A binder for this site on the Carrier domain-containing protein had to cover a mixed surface. Leucine, valine, methionine and phenylalanine side chains lay across helices and loops, interspersed with hydroxyl and acidic groups that are costly to bury without a polar partner.

Target sequence: MTKDRALEIVLAALASANEELDASEQVTVAPDTQLFGADAQINSLTLVSLIVDVEQAVDDETGQSISLTDEATMNRDPSPFRNADTLSDYIVELSNARG

Starting design, a 70-residue helical minibinder: SSLAEEIMSFIRSAKREGKLTEPAAELFIIYLELGEEVDEDAIREALEEVRSGEVTAETLRRRRRLLRRR

Here is the predicted structure of the unmutated complex.
Amino acid sequence: MTKDRALEIVLAALASANEELDASEQVTVAPDTQLFGADAQINSLTLVSLIVDVEQAVDDETGQSISLTDEATMNRDPSPFRNADTLSDYIVELSNARG
Amino acid sequence: SSLAEEIMSFIRSAKREGKLTEPAAELFIIYLELGEEVDEDAIREALEEVRSGEVTAETLRRRRRLLRRR
């Protein structure tokens, strides 16, 4: 999977999440949108839902199941979930390691 | 199976049914924040409270330090 496709998947999932949020809770859909940590722009429910949607979209596109939530992910610093850009980098890493 | 897989299995099922709750999401976020420092038995007990509807997201945030390995 390419970086451009991984980022498109994350941003599409984020745009879809916005559709379920009240207007006052919606976030800018951009590579630097902060997802997790002190500067997070989305709440816990949105982030968890986003993770599930992204895993499914990657499986749908590549036929490979990846886990964004295994123990190795939990121990990375900085977290892959920091923003959409870092998350898409991690998707490429996981997809290529399995592929 | 790993604890992460247990939590995410519950979350995926709940999301599919339109029943994903704030306590479930908050528990996972705490698990993600604590990483290696989690007390796995404490997290599993919290997950059972989430499954039964016996805990709020606010209560889980207040208990965060009790979910950390001593």

All structures and outcomes described here were computed predictions, with no experimental test behind them. Each step altered the running best, initially the starting design. Residues belong to the binder unless identified as the target's.

## Step 1: T21F/A25Q/E36Q

T21F/A25Q/E36Q appeared to leave predicted affinity far lower, and was dropped. A25, in helix 2, had rested against target S44, L45 and V48, while loop residues T21 and E36 grazed target L45 and contacted target N75, respectively. Glutamine may have been too large for the alanine's space, but the variant could not be placed reliably, so the cause remained uncertain.

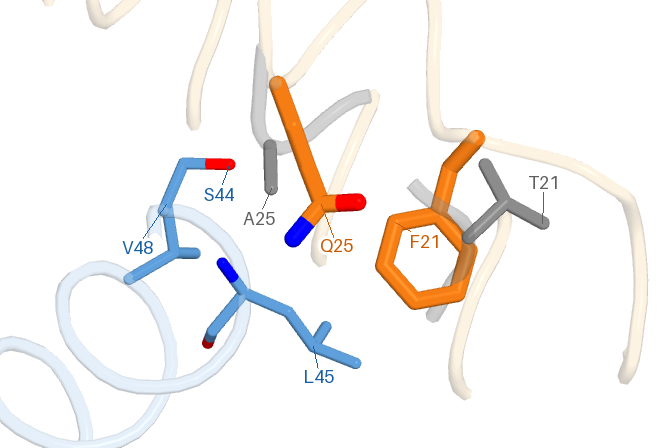
A25Q and T21F beside target S44, L45 and V48, with old side chains gray, new ones orange and target residues blue. The close-ups each come from a single predicted structure, whose polar contacts are dashed; the text goes by what most predictions agree on, which may be fewer bonds.

## Step 2: E33D

For E33D, the computed binding call was essentially unchanged, and E33 stayed. The shorter acid still lay against target F36, and A4 picked up a contact with target M74. Glutamate's extra methylene seemed unnecessary at this helix 2 position.

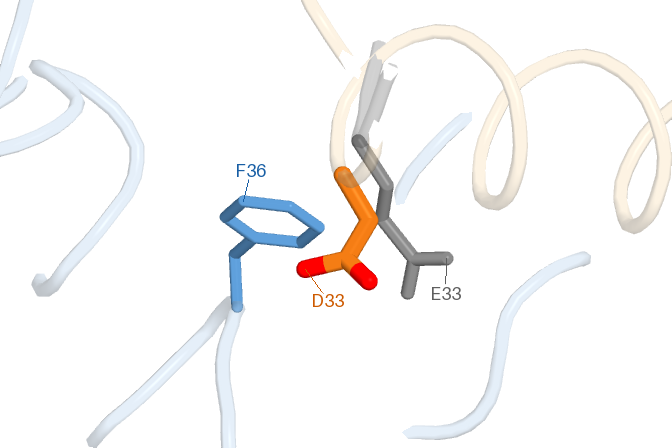
E33D beside target F36.

## Step 3: A4L

Computationally, the binder carrying A4L bound more favorably than the running best, and replaced it. Alanine in helix 1 had scarcely reached target T69 and M74, whereas leucine packed against both and against target D70. R12 also gained a hydrogen bond to target T69. The larger nonpolar side chain probably filled unused space beside the methionine.

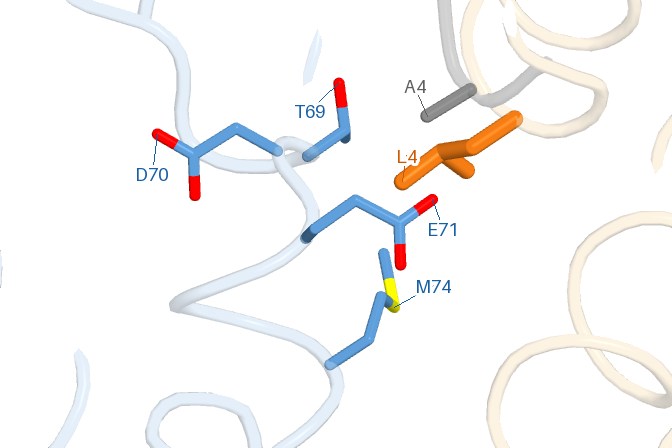
A4L with target T69, D70, E71 and M74.

## Step 4: I11F/L32V/E33M

I11F/L32V/E33M seemed to diminish predicted affinity sharply, and was discarded. In helix 1, F11 added target V52 to the existing contact with target V48. In helix 2, M33 kept target F36, but V32 fell short of target F81. L4 also lost target D70, and R12 its hydrogen bond to target T69. Either the shorter valine or a shift forced by the new ring could have been responsible.

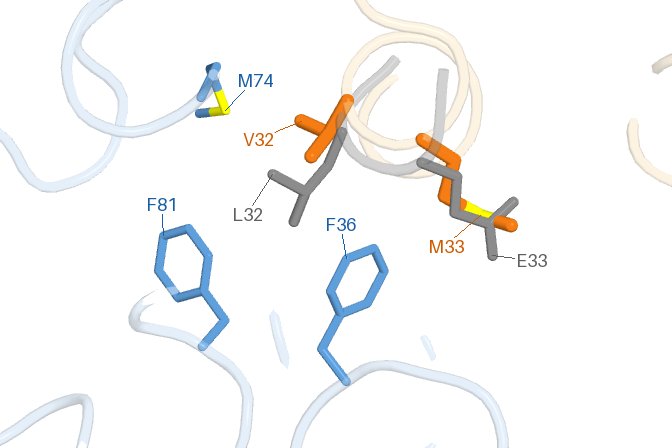
L32V and E33M with target F36, M74 and F81.

## Step 5: K15H/L20F/L32I

The verdict on K15H/L20F/L32I was a large predicted loss, so the running best stood. K15, in helix 1, had made a salt bridge with target D53 and a hydrogen bond to target S49; histidine, shorter and mostly neutral, made neither. Loop residue F20 still met target L45, but I32 lost target F81, as valine had. Contacts from L4 to target D70 and F28 to target M74 also disappeared, leaving several plausible causes.

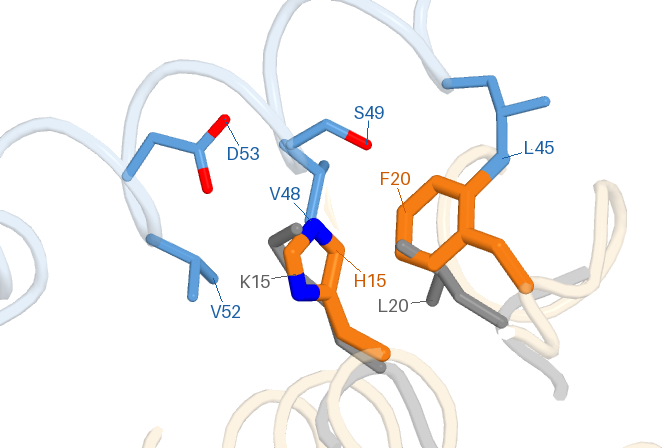
K15H and L20F with target L45, V48, S49, V52 and D53.

## Step 6: R12N

R12N appeared to leave modelled affinity much lower, and was not kept. Arginine had extended from helix 1 to form a salt bridge with target E55 and a hydrogen bond to target T69. Asparagine only brushed target V52, suggesting that the position needed reach, positive charge or both.

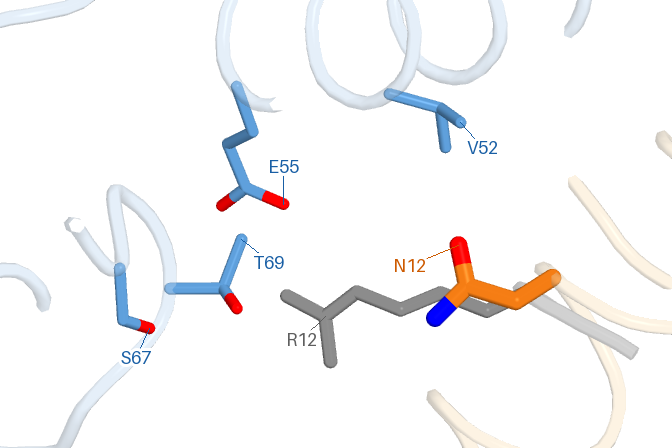
R12N with target V52, E55, S67 and T69.

## Step 7: E22I/A25M/L32M

For E22I/A25M/L32M, predicted binding was greatly weakened, and the set was dropped. These helix 2 positions spanned the site from target L45 to target F81, and the variant had no dependable docking arrangement. Crowding at position 25 would fit step 1 as well, though neither step isolated it.

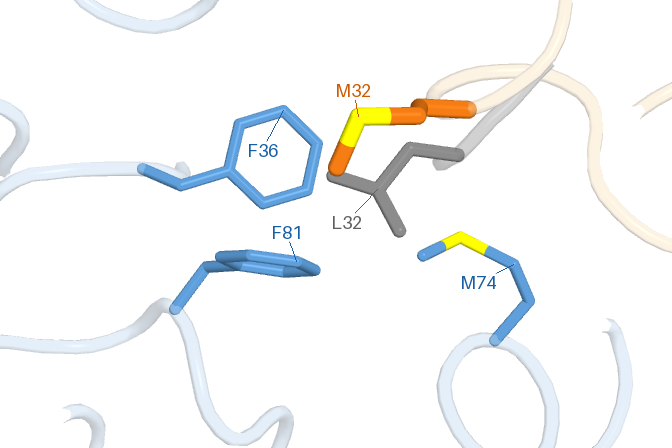
L32M with target F36, M74 and F81.

## Step 8: E36P

Computationally, the binder carrying E36P bound comparably to the running best, which was retained. Glutamate and proline both merely skimmed target N75. This loop position apparently tolerated losing its charge and taking on a more constrained backbone.

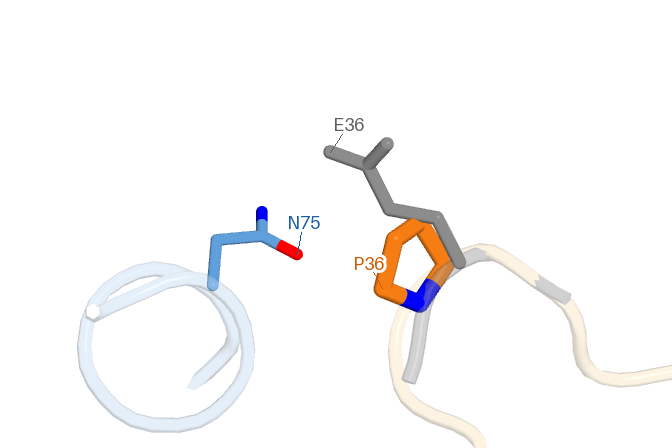
E36P beside target N75.

## Step 9: R12D

R12D seemed to reduce predicted affinity severely, and arginine stayed. Like asparagine, aspartate gave up the bonds to target E55 and T69 and hardly reached target V52. Its negative charge may have suited this acidic region poorly, but the neutral replacement had already suggested that losing arginine's contacts was enough.

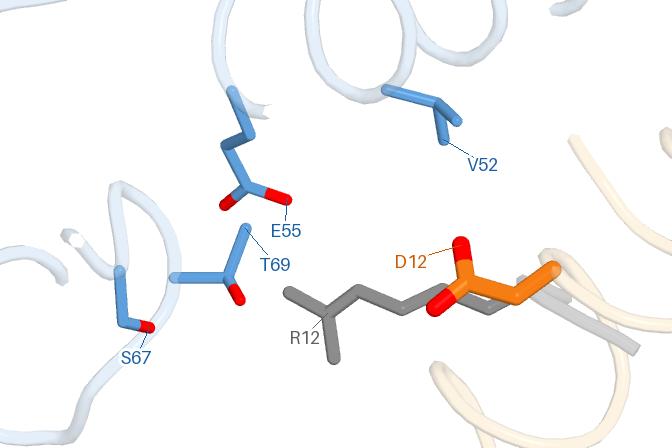
R12D with target V52, E55, S67 and T69.

## Step 10: F10H/A25G/E48A

The verdict on F10H/A25G/E48A was a predicted gain, and all three were carried forward. Positions 10 and 48, in helices 1 and 3, had no persistent target contact before or after. G25 only grazed target S44, L45 and V48, where alanine had packed, and the hydrogen bond from E26 to target S44 gave way to one involving backbone.

Removing the methyl may have let helix 2 settle closer, although the gain could not be assigned to glycine alone. It came despite R12 losing its bond to target T69 and I29 its contact with target L47.

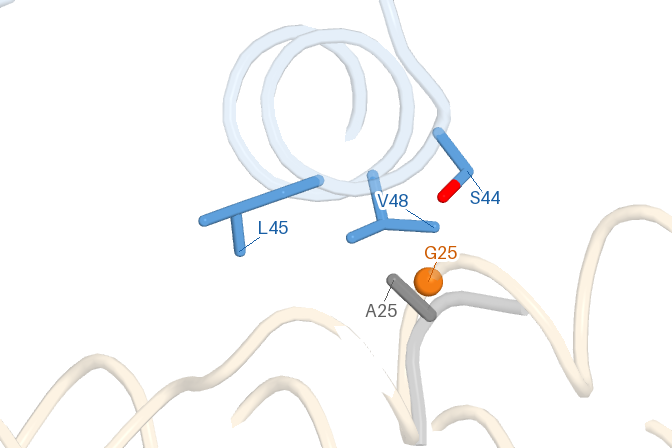
A25G with target S44, L45 and V48.

## Step 11: L4S/L20M/E26Q

L4S/L20M/E26Q appeared to leave computed affinity lower, and was set aside. Serine traded leucine's packing against target T69, D70 and M74 for a hydrogen bond to the target T69 backbone. M20 added target V48, Q26 kept the backbone bond to target S44, and E36 engaged target N75, but E40 came near the similarly charged target E71. Lost packing and that repulsion plausibly outweighed the additions.

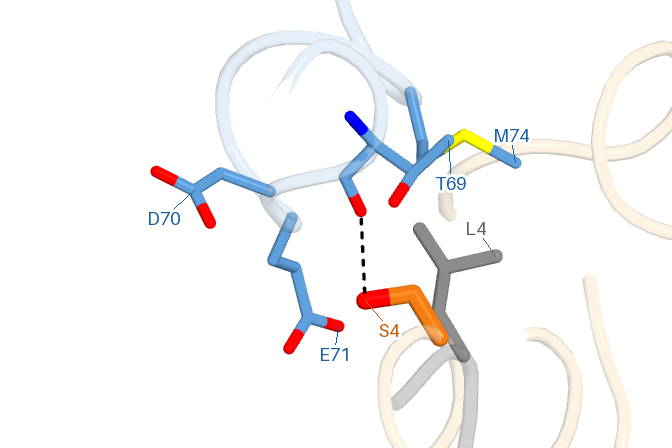
L4S with target T69, D70, E71 and M74.

## Step 12: V38A

For V38A, the modelled binding call was about the same, and valine remained. Neither side chain at this loop position made lasting contact with the target, so trimming it presumably cost the interface little.

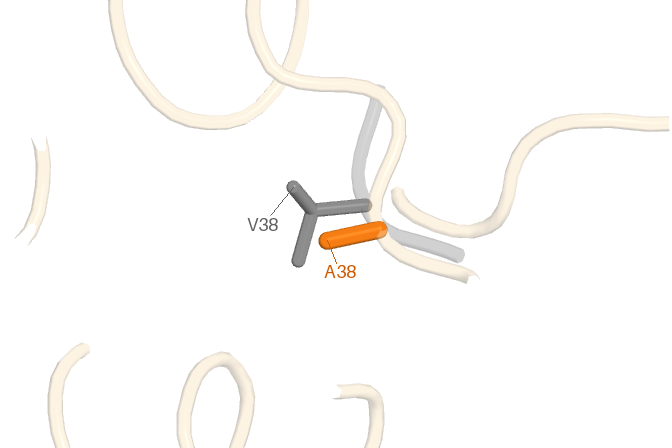
V38A, with no target residue close enough to draw.

## Step 13: R69K

Computationally, the binder carrying R69K bound much like the running best, and did not displace it. The exchange preserved a positive charge near the C terminus, where neither residue consistently met the target.

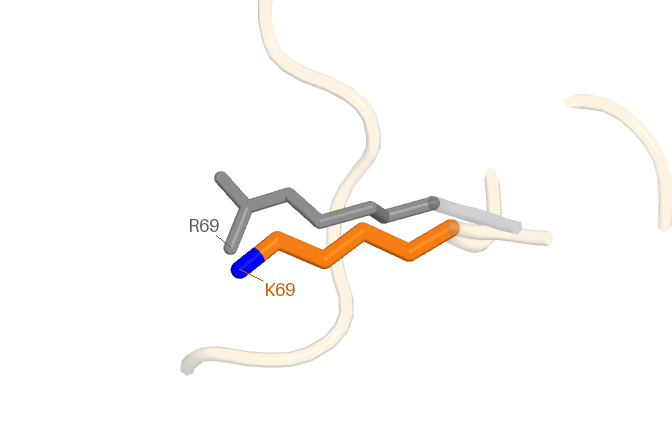
R69K, with no target residue in drawing range.

## Step 14: F28H/I29L/Y31R

F28H/I29L/Y31R seemed to diminish expected affinity drastically, and was discarded. From helix 2, F28 had covered target V48, I51 and T69, I29 had met target F36 and S44, and Y31 had lain against target M74. No trustworthy bound structure emerged for the variant. Putting histidine and arginine against this largely nonpolar patch was a likely cause, but the three substitutions were not separated.

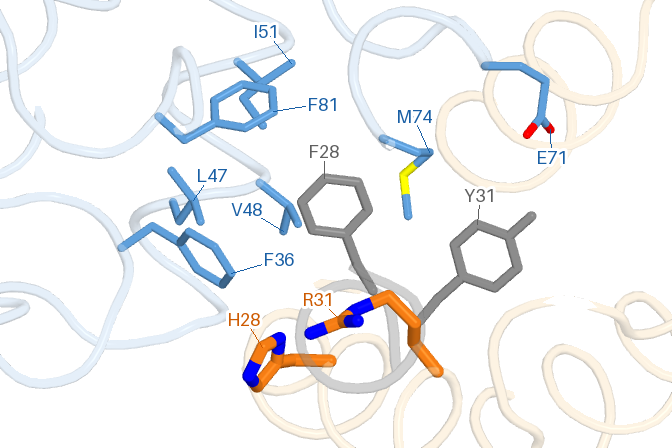
F28H and Y31R, laid onto the earlier design's pose, with target F36, L47, V48, I51, E71, M74 and F81.

## Step 15: S2G/I29V/R70Q

S2G/I29V/R70Q was judged a gain in predicted binding and became the running best. The smaller V29 kept target F36 and S44, while E26 regained its earlier hydrogen bond to target S44 alongside the backbone one. G2 gave up a faint contact with target E71, and position 70 had no steady partner either way. Valine may have made room around the target's serine, but the contacts did not settle which substitution helped.

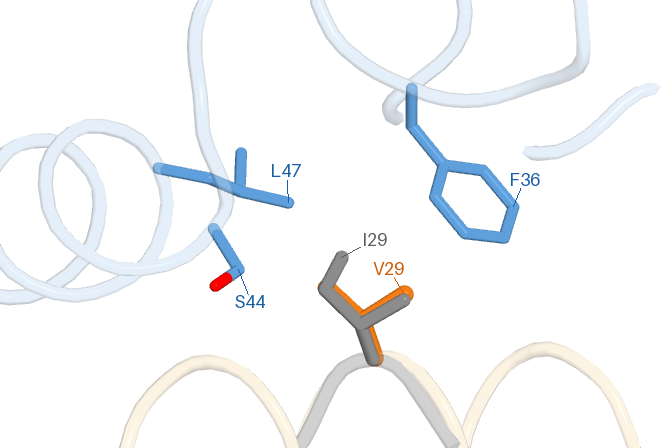
I29V with target F36, S44 and L47.

## Step 16: L4K

L4K appeared to leave predicted affinity far lower, and leucine was retained. Lysine still packed against target T69 and D70 and added a hydrogen bond to the target T69 backbone, but lost target M74. Alanine and serine had also failed to pack there, suggesting that covering the methionine mattered more than offering a charge to the nearby acids.

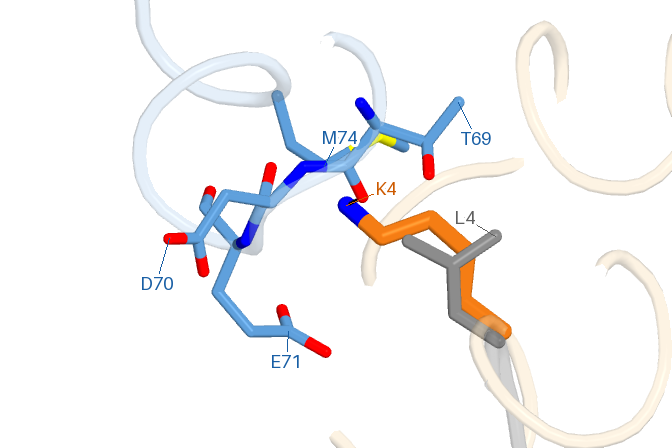
L4K with target T69, D70, E71 and M74.

## Step 17: R65P

For R65P, the computed binding call was roughly unchanged, and the substitution was not adopted. Neither residue held a target contact. Proline can disrupt a helix, but any disturbance this late in helix 4 apparently spared the interface.

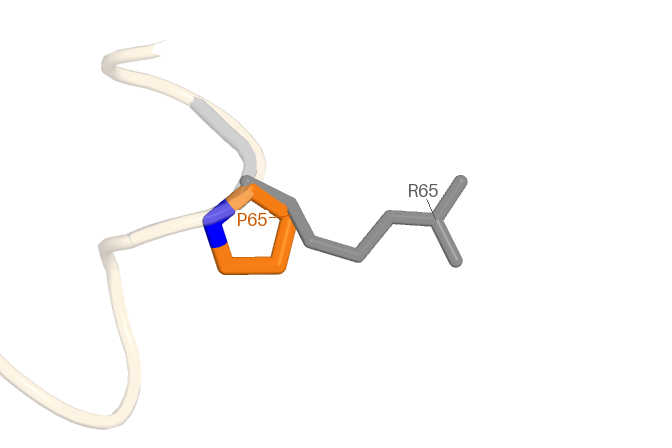
R65P, with no target residue near enough to show.

## The resulting design and what the target favored

The best design came from step 15 and carried S2G/A4L/F10H/A25G/I29V/E48A/R70Q. It was predicted to bind far better than the start, with a confidently modelled interface.

Final sequence: SGLLEEIMSHIRSAKREGKLTEPAGELFVIYLELGEEVDEDAIREALAEVRSGEVTAETLRRRRRLLRRQ

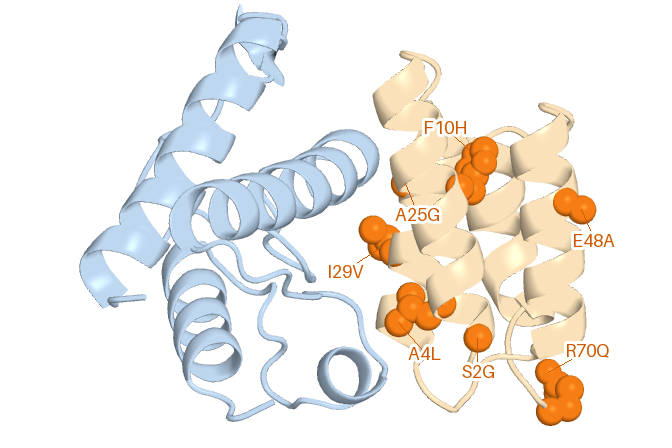
The whole final complex, with the target pale blue, the binder pale orange and side chains that differ from the start as orange spheres.

The predictions favored a nonpolar face built from helices 1 and 2. Leucine at position 4, reaching target M74, had the clearest support. M8 and I11 covered target T69 and V48, aromatic F28 and Y31 covered the region from target V48 to M74, L32 spanned target F36, M74 and F81, and loop residue L20 met target L45. Evidence for those positions came only from contacts or combined substitutions.

Beside that face, the models preferred long, positive side chains: R12 for target E55 and, less certainly, K15 for target D53. Near target S44, glycine at 25 and valine at 29 accompanied gains, with E26 supplying hydrogen bonds. The single substitutions at 33, 36, 38, 65 and 69 made little difference.

The predictions argued most directly against lysine at 4 and short polar or acidic residues at 12. More tentatively, they favored avoiding serine at 4, histidine at 15, bulk at 25, more polar replacements at 28 and 31, and beta-branched residues at 32 that could not reach target F81.